Mutating a nanobody against an Erysipelothrix helix-turn-helix regulator

The surface in question belongs to a helix-turn-helix transcriptional regulator from Erysipelothrix, possibly just one domain of it. It spans several helices and their adjoining loops, where acidic side chains mix with lysines, tyrosines and small polar residues. The binder is a nanobody (VHH). Every structure and outcome here comes from a prediction model, and none from an assay.

Target sequence: MELKPLLSVVSDYVNDEIDRNNYTQRQFAKISGISQSTLVKIVSHDEKAGINSRSIDTLLKNTNTSLTELFEKYGEYK

Starting nanobody: EVQLQASGGGLVQAGGSLRLSCAASRSISELYLFGWYRQAPGKQRELVASITRRGNTYYPDSVKGRFAISRDNAENTVYLQMNSLKPEDTAVYYCNTRMPGVPDFWGQGTQVTVSS

Predicted structure:
Amino acid sequence: MELKPLLSVVSDYVNDEIDRNNYTQRQFAKISGISQSTLVKIVSHDEKAGINSRSIDTLLKNTNTSLTELFEKYGEYK
Amino acid sequence: EVQLQASGGGLVQAGGSLRLSCAASRSISELYLFGWYRQAPGKQRELVASITRRGNTYYPDSVKGRFAISRDNAENTVYLQMNSLKPEDTAVYYCNTRMPGVPDFWGQGTQVTVSS
Repeated sequence: MELKPLLSVVSDYVNDEIDRNNYTQRQFAKISGISQSTLVKIVSHDEKAGINSRSIDTLLKNTNTSLTELFEKYGEYK
Repeated sequence: EVQLQASGGGLVQAGGSLRLSCAASRSISELYLFGWYRQAPGKQRELVASITRRGNTYYPDSVKGRFAISRDNAENTVYLQMNSLKPEDTAVYYCNTRMPGVPDFWGQGTQVTVSS
């Protein structure tokens, strides 16, 4: 089993959530509790941006999910 | 399968402009994210521009204000307009597309060389 990098998994999740719910980035930043600037880096898959693990924790808590759940859905190439 | 073809690279003097194209082999209207990345010898690949399906763009500070990404769904093509080029922009430029649950699709690179 080959797993994707954490940023790729979180990026896929966030993009999928925004798309399915027709959120703007501003709306999702509010829902997730992270700054718009951090959200843009996640959405854009900016690997060099240095995204803080605390921001990822906040995002997961506020959207009622976990890394385990995200890796189950987005963690492998299909 | 999606095949991506990057083109438009070349040699340009500092202060000049280039427009890169990334043509996809099939419809891109449902693809979530397109990105342009670059890699210079001995350096890590870095994102230089991205555009979402809804048209939201992102640029790192190193190129903000100089580079502009756009997409044309009818032509299945994504563009990168590079202005005010500097020698440090010299790299092989790659295009990429992502869709959740699907392997990343990468284009072949195109060389951009900026002379001083």

Numbering runs sequentially along each chain, without an antibody scheme. Each round mutates the running best and is compared with it. At first this is the starting nanobody, which has no reliable pose on the target.

The first round applies p.Tyr32Arg + p.Arg53Lys + p.Pro103Tyr, one mutation in each of CDR1, CDR2 and CDR3, at positions with no assignable contacts. The variant comes out behind in the prediction and is dropped. Its placement is also uncertain, so contacts offer no explanation.

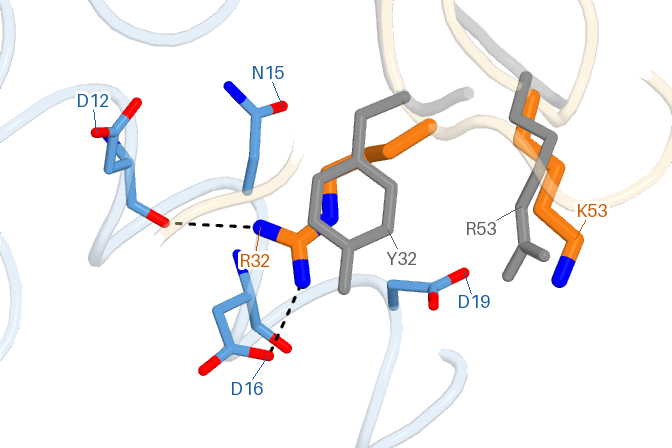
Binder mutations p.Tyr32Arg + p.Arg53Lys (old side chains gray, new ones orange) with target Asp12, Asn15, Asp16 and Asp19 (blue). Throughout, dashed lines are the polar contacts of just the one model drawn; the text follows the consensus of the predictions, so the two can differ.

Round two tries p.Tyr32Phe + p.Arg54Asn + p.Asp104Glu, removing a hydroxyl and a positive charge and lengthening an acid, again without known partners. This combination is predicted to impair binding and is discarded. No dependable pose emerges to show why.

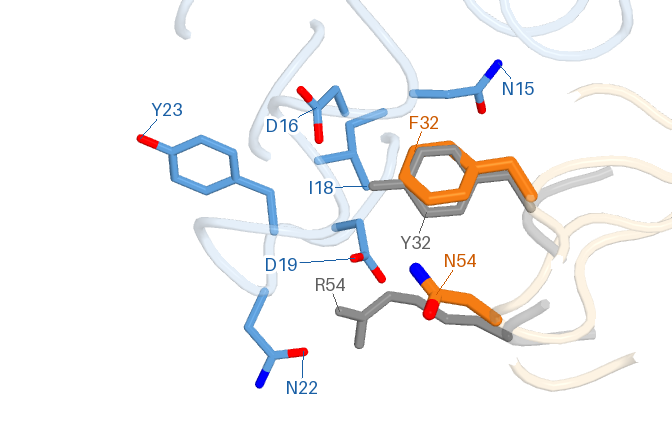
Mutations p.Tyr32Phe + p.Arg54Asn with target Asp16, Asp19, Asn22 and Tyr23.

In round three, p.Leu33Gly + p.Arg53Tyr + p.Gly101Asp alters all three loops of the still unplaced nanobody. The variant is predicted to bind more weakly, and the start remains the running best. Its position is too uncertain to suggest a cause.

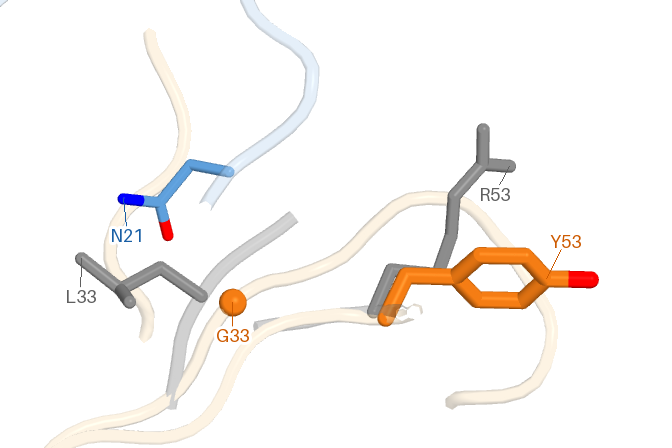
Mutations p.Leu33Gly + p.Arg53Tyr with target Asn21, the old binder overlaid on the new pose.

Round four makes p.Pro103Gly alone, at a CDR3 proline with no established contact. The mutation is predicted to stabilize the complex and is kept. The nanobody now has a credible pose, although Gly103 only grazes target Lys78. Exchanging a rigid residue for a flexible one may let the loop settle against the target.

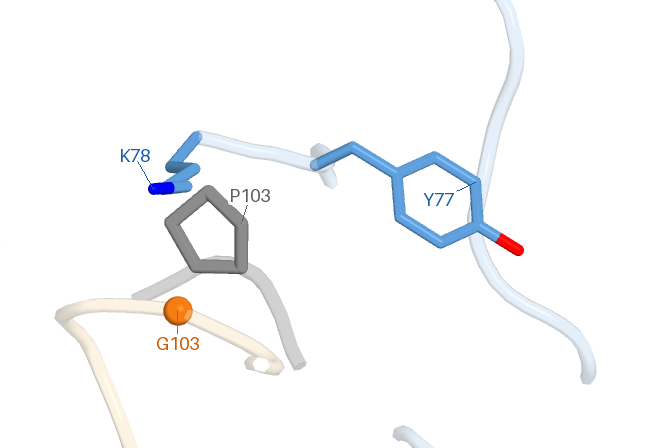
Mutation p.Pro103Gly with target Tyr77 and Lys78.

Round five brings p.Tyr32Asn + p.Gly101Arg + p.Asp104Glu. Binder Tyr32 lies against target Asp16 and Asp19 and hydrogen-bonds to the latter, Gly101 brushes target Tyr74, and Asp104 has no lasting partner. The set is predicted to boost binding and becomes the running best. Asn32 keeps the hydrogen bond, Arg101 rests on target Tyr74 despite the like charge of nearby Lys73, and Glu104 reaches target Tyr77. Binder Arg98 loses a hydrogen bond to the backbone of target Ser8. New packing on the two tyrosines may outweigh the costs, but no mutation can be credited alone.

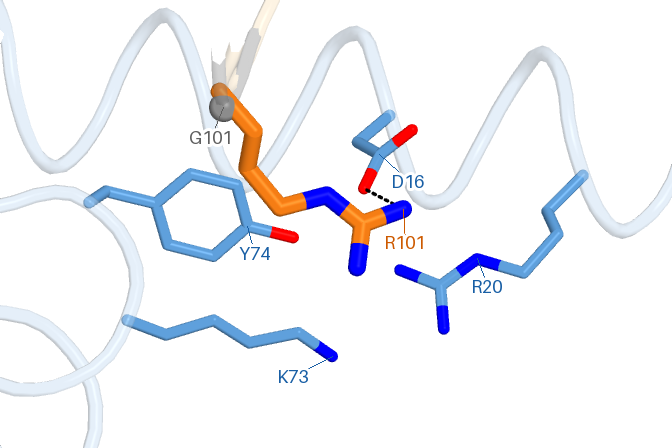
Mutation p.Gly101Arg with target Asp16, Arg20, Lys73 and Tyr74.

Round six tests p.Tyr58Ser in CDR2, where the tyrosine covers target Val40, Lys41, Ser44 and Asp46 and hydrogen-bonds to Asp46. The change is predicted to destabilize the complex severely and is rejected. The pose is no longer reliable. Serine retains a hydroxyl, but probably lacks both the reach to use it and the broad surface of the ring.

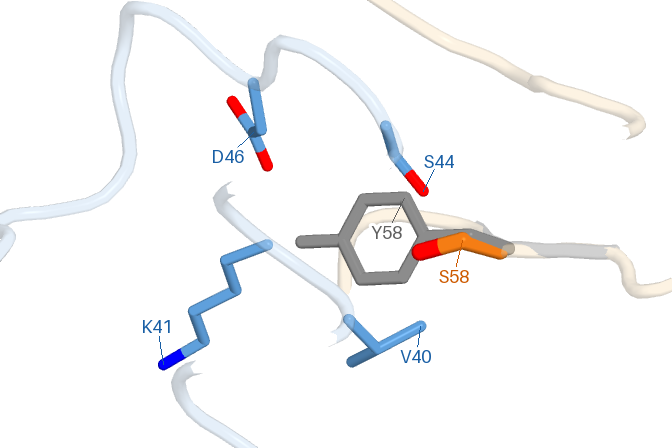
Mutation p.Tyr58Ser with target Val40, Lys41, Ser44 and Asp46, the variant overlaid on the earlier pose.

In round seven, p.Met99Arg + p.Pro100Ala + p.Val102Tyr reworks CDR3. Met99 has no stable contact, Pro100 sits on target Asp12 and Asp16, and Val102 skims target Lys78. The variant comes out ahead in the prediction, and all three are carried forward. Ala100 adds target Tyr74 to the proline's partners, Tyr102 lightly meets target Tyr77 and Lys78, and Arg99 stays unengaged. In CDR2, Arg54 gains hydrogen bonds to the backbone of target Asn22 and Tyr23 and packs against Tyr23, while Tyr58 leaves target Lys41. These distant changes suggest that the whole nanobody sits a little differently.

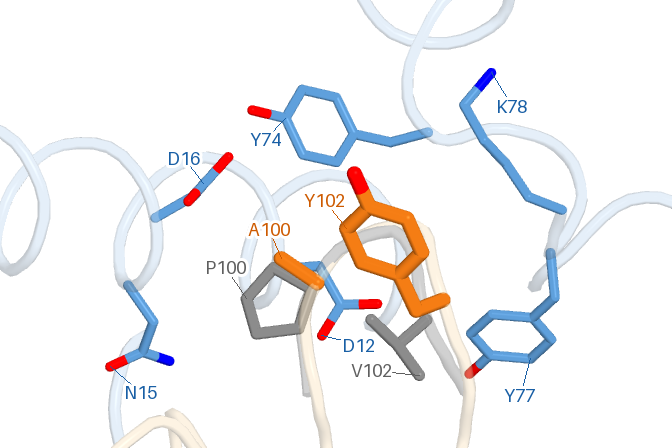
Mutations p.Pro100Ala + p.Val102Tyr with target Asp12, Asp16, Tyr74, Tyr77 and Lys78.

Round eight combines p.Asn32Tyr + p.Tyr58His + p.Tyr102Trp. Asn32 hydrogen-bonds to target Asp19, Tyr58 lies over target Val40, Ser44 and Asp46 with its bond to Asp46, and Tyr102 just reaches target Tyr77 and Lys78. The variant is predicted to bind far more weakly and is set aside. It has no dependable placement. Histidine may be too short to replace Tyr58, in line with the serine result, though the other two mutations could contribute.

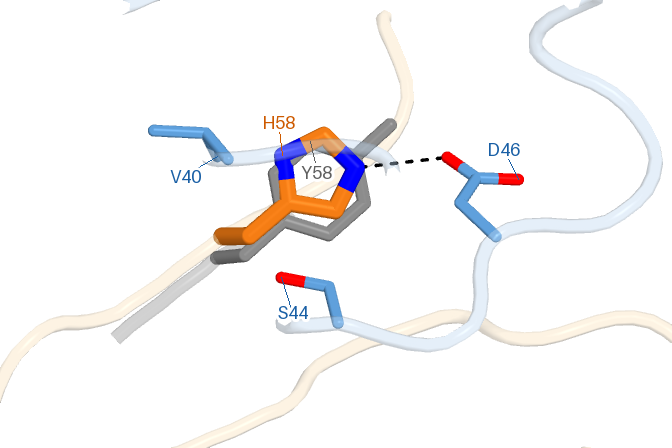
Mutation p.Tyr58His with target Val40, Ser44 and Asp46.

Round nine introduces p.Leu31Phe at a CDR1 position that makes no persistent contact. It is predicted to improve binding and joins the running best. Phe31 does not engage the target either, but binder Asn32 now packs against target Asn15, and Tyr58 regains target Lys41. The effect appears indirect, perhaps through the shape of CDR1.

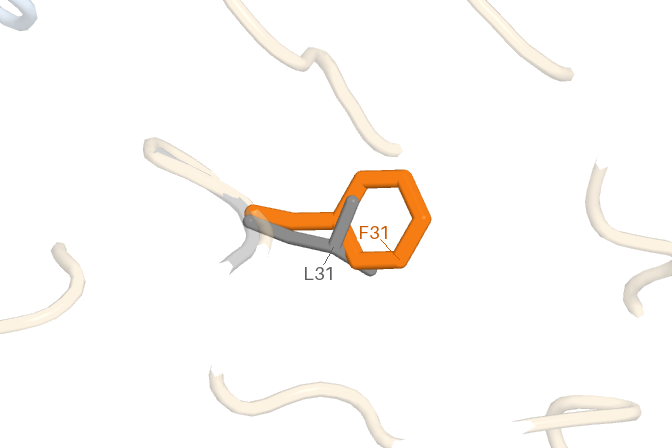
Mutation p.Leu31Phe, with no target residue near enough to be drawn.

Round ten applies p.Arg54Val + p.Asn56Lys + p.Ala100Val. Arg54 hydrogen-bonds to target Asn22 and to the backbone there and at Tyr23, against which it also packs. Binder Asn56 rests on target Gln25, and Ala100 on target Asp12 and Asp16. Together the mutations are predicted to diminish binding sharply, and none is kept. The pose becomes uncertain. Valine cannot supply the arginine's hydrogen bonds, a plausible cause, although crowding at 56 or 100 is not excluded.

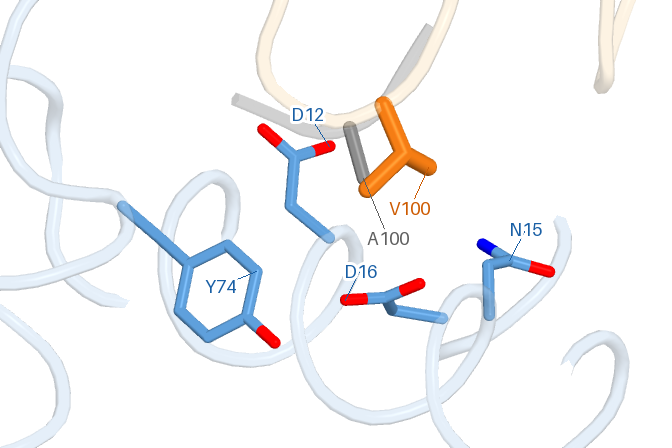
Mutation p.Ala100Val with target Asp12, Asn15, Asp16 and Tyr74.

Round eleven makes p.Leu33Glu + p.Ser50Asn + p.Glu104Met. Leu33 and Ser50 both press on target Ser44, Ser50 also hydrogen-bonding to it, while Glu104 lies against target Tyr77. The variant falls far behind in the prediction, leaving the running best unchanged. No trustworthy pose remains. A charge and a larger side chain may fit poorly around target Ser44, but their effects cannot be separated from that of Met104.

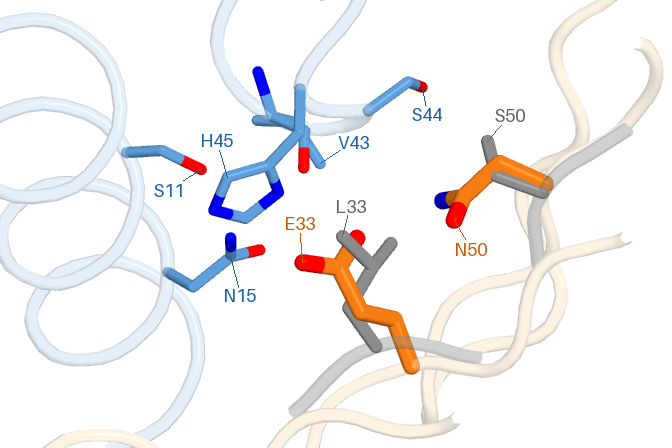
Mutations p.Leu33Glu + p.Ser50Asn with target Val43, Ser44 and His45.

In round twelve the mutations are p.Ile28Leu + p.Arg101Leu. Ile28 has no regular partner, whereas Arg101 packs against target Lys73 and Tyr74 and forms a backbone-to-backbone hydrogen bond with target Lys78. The pair is predicted to bind more tightly and is adopted. Leu101 preserves those interactions and adds packing on Lys78, while Leu28 stays out of contact. An uncharged side chain plausibly sits better between two lysines, though a contribution from Leu28 remains possible.

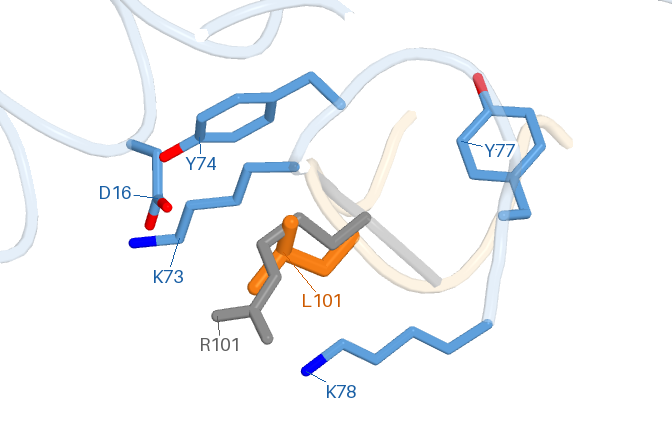
Mutation p.Arg101Leu with target Lys73, Tyr74, Tyr77 and Lys78.

Round thirteen tests p.Asn32Asp, at the residue that touches target Asn15 and hydrogen-bonds to target Asp19. This mutation is predicted to impair binding greatly and is not retained. Asp32 loses both interactions and puts its negative charge close to Asp19. Binder Arg98 gains a hydrogen bond to target His45, but the salt bridge from framework Arg45 to target Glu47 disappears, as does packing of binder Glu46 and Arg54 on target Lys48 and Thr24, respectively. Since the side chain hardly changes size, replacing a hydrogen-bond donor with a repelling charge is the likely cause.

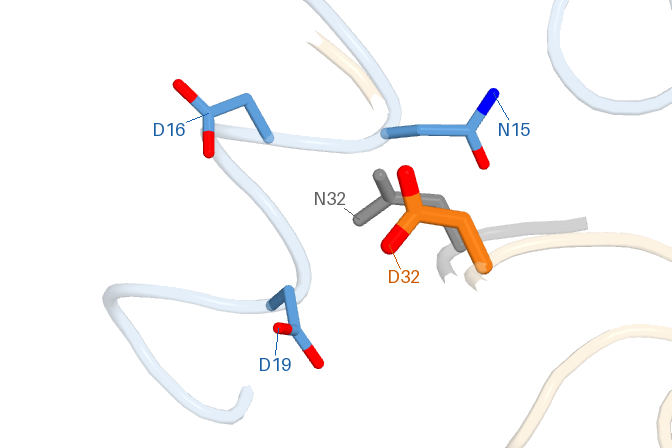
Mutation p.Asn32Asp with target Asn15, Asp16 and Asp19.

Round fourteen turns to p.Arg98Asn in CDR3. The arginine forms a salt bridge with target Asp12, packs against target His45 and hydrogen-bonds to target Tyr77, while lying near the like charge of target Lys4. A large loss of binding is predicted, so Arg98 stays. The variant cannot be placed reliably. Short, neutral asparagine presumably cannot link these separate parts of the target, and relieving any repulsion from Lys4 does not compensate.

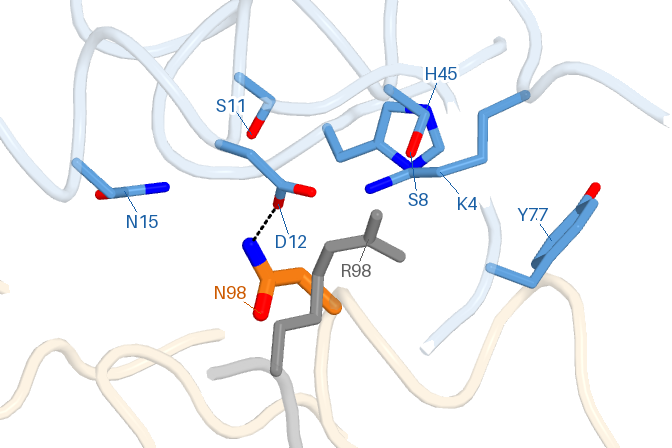
Mutation p.Arg98Asn with target Lys4, Asp12, His45 and Tyr77.

Round fifteen combines p.Asn32Thr + p.Tyr58Glu + p.Leu101Tyr. Asn32 engages target Asn15 and Asp19, Tyr58 target Val40, Ser44 and Asp46, and Leu101 target Lys73, Tyr74 and Lys78. The set is predicted to destabilize the complex strongly and is abandoned. Its pose is unresolved. Glu58 removes the ring and would bring an acid toward target Asp46, which could be enough, but the other mutations may share responsibility.

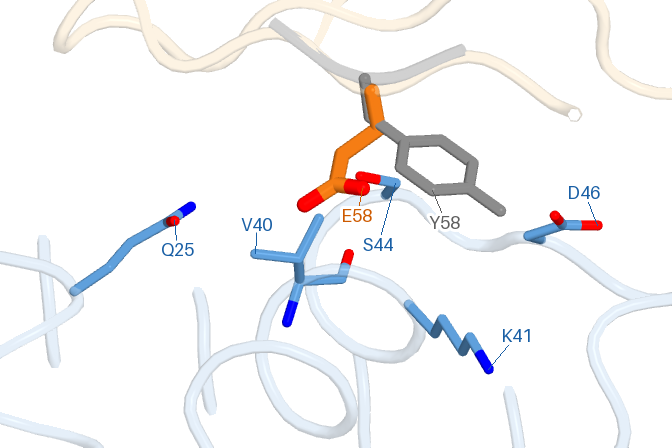
Mutation p.Tyr58Glu with target Val40, Lys41, Ser44 and Asp46, the variant superposed on the earlier pose.

Round sixteen applies p.Arg54Lys + p.Arg98Ser + p.Glu104Val. Arg54 holds target Asn22, Tyr23 and Thr24, Arg98 links target Asp12, His45 and Tyr77, and Glu104 also touches that tyrosine. The variant is predicted to bind much more weakly and is rejected. Again there is no secure pose. Losing Arg98 may suffice, as in round fourteen, so whether lysine can serve at 54 remains open.

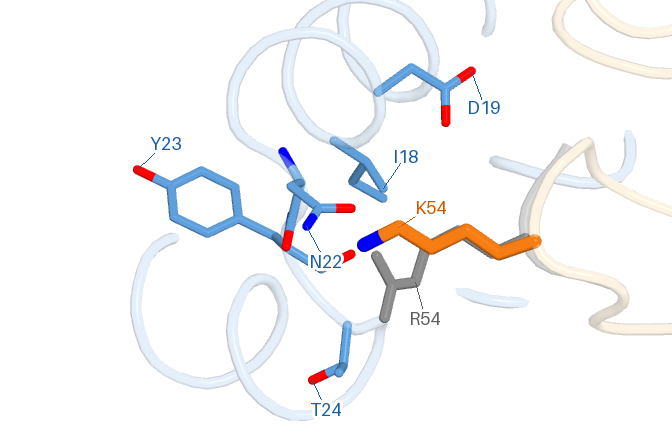
Mutation p.Arg54Lys with target Asn22, Tyr23 and Thr24, the variant superposed on the earlier pose.

The best design overall is that of round twelve, which has a confidently modelled interface and comes out far ahead of the start in the prediction. It carries p.Ile28Leu + p.Leu31Phe + p.Tyr32Asn + p.Met99Arg + p.Pro100Ala + p.Gly101Leu + p.Val102Tyr + p.Pro103Gly + p.Asp104Glu.

Final nanobody: EVQLQASGGGLVQAGGSLRLSCAASRSLSEFNLFGWYRQAPGKQRELVASITRRGNTYYPDSVKGRFAISRDNAENTVYLQMNSLKPEDTAVYYCNTRRALYGEFWGQGTQVTVSS

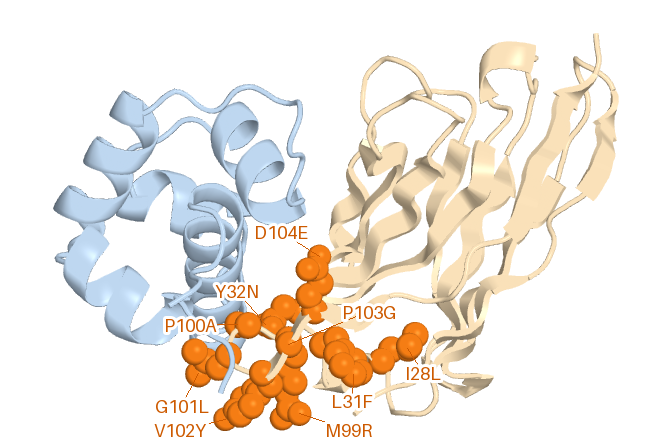
The whole final complex, with the target pale blue, the binder pale orange and side chains that differ from the start as orange spheres.

Against this target, the predictions most clearly favor three binder side chains, each supported by a single mutation. These are a long, positive arginine at 98 for target Asp12, His45 and Tyr77, a tyrosine at 58 covering target Val40 and Ser44 and bonding to Asp46, and a neutral hydrogen-bond donor, asparagine, at 32 facing target Asp19. Gly103 and Phe31 are also favored, apparently for their effect on loop shape.

Evidence from combined mutations is less certain. It favors keeping Arg54 on the target's Asn22 to Thr24 loop, Leu33 and small Ser50 around target Ser44, and Ala100, Leu101 and Glu104 along target Asp12, Asp16 and the C-terminal tyrosines and lysines. Framework Tyr37, Arg45, Glu46 and Leu47 contact the target from Ser44 to Lys48 but are untested. Above all, the predictions argue against an acid at 32 and against short side chains at 58 or 98.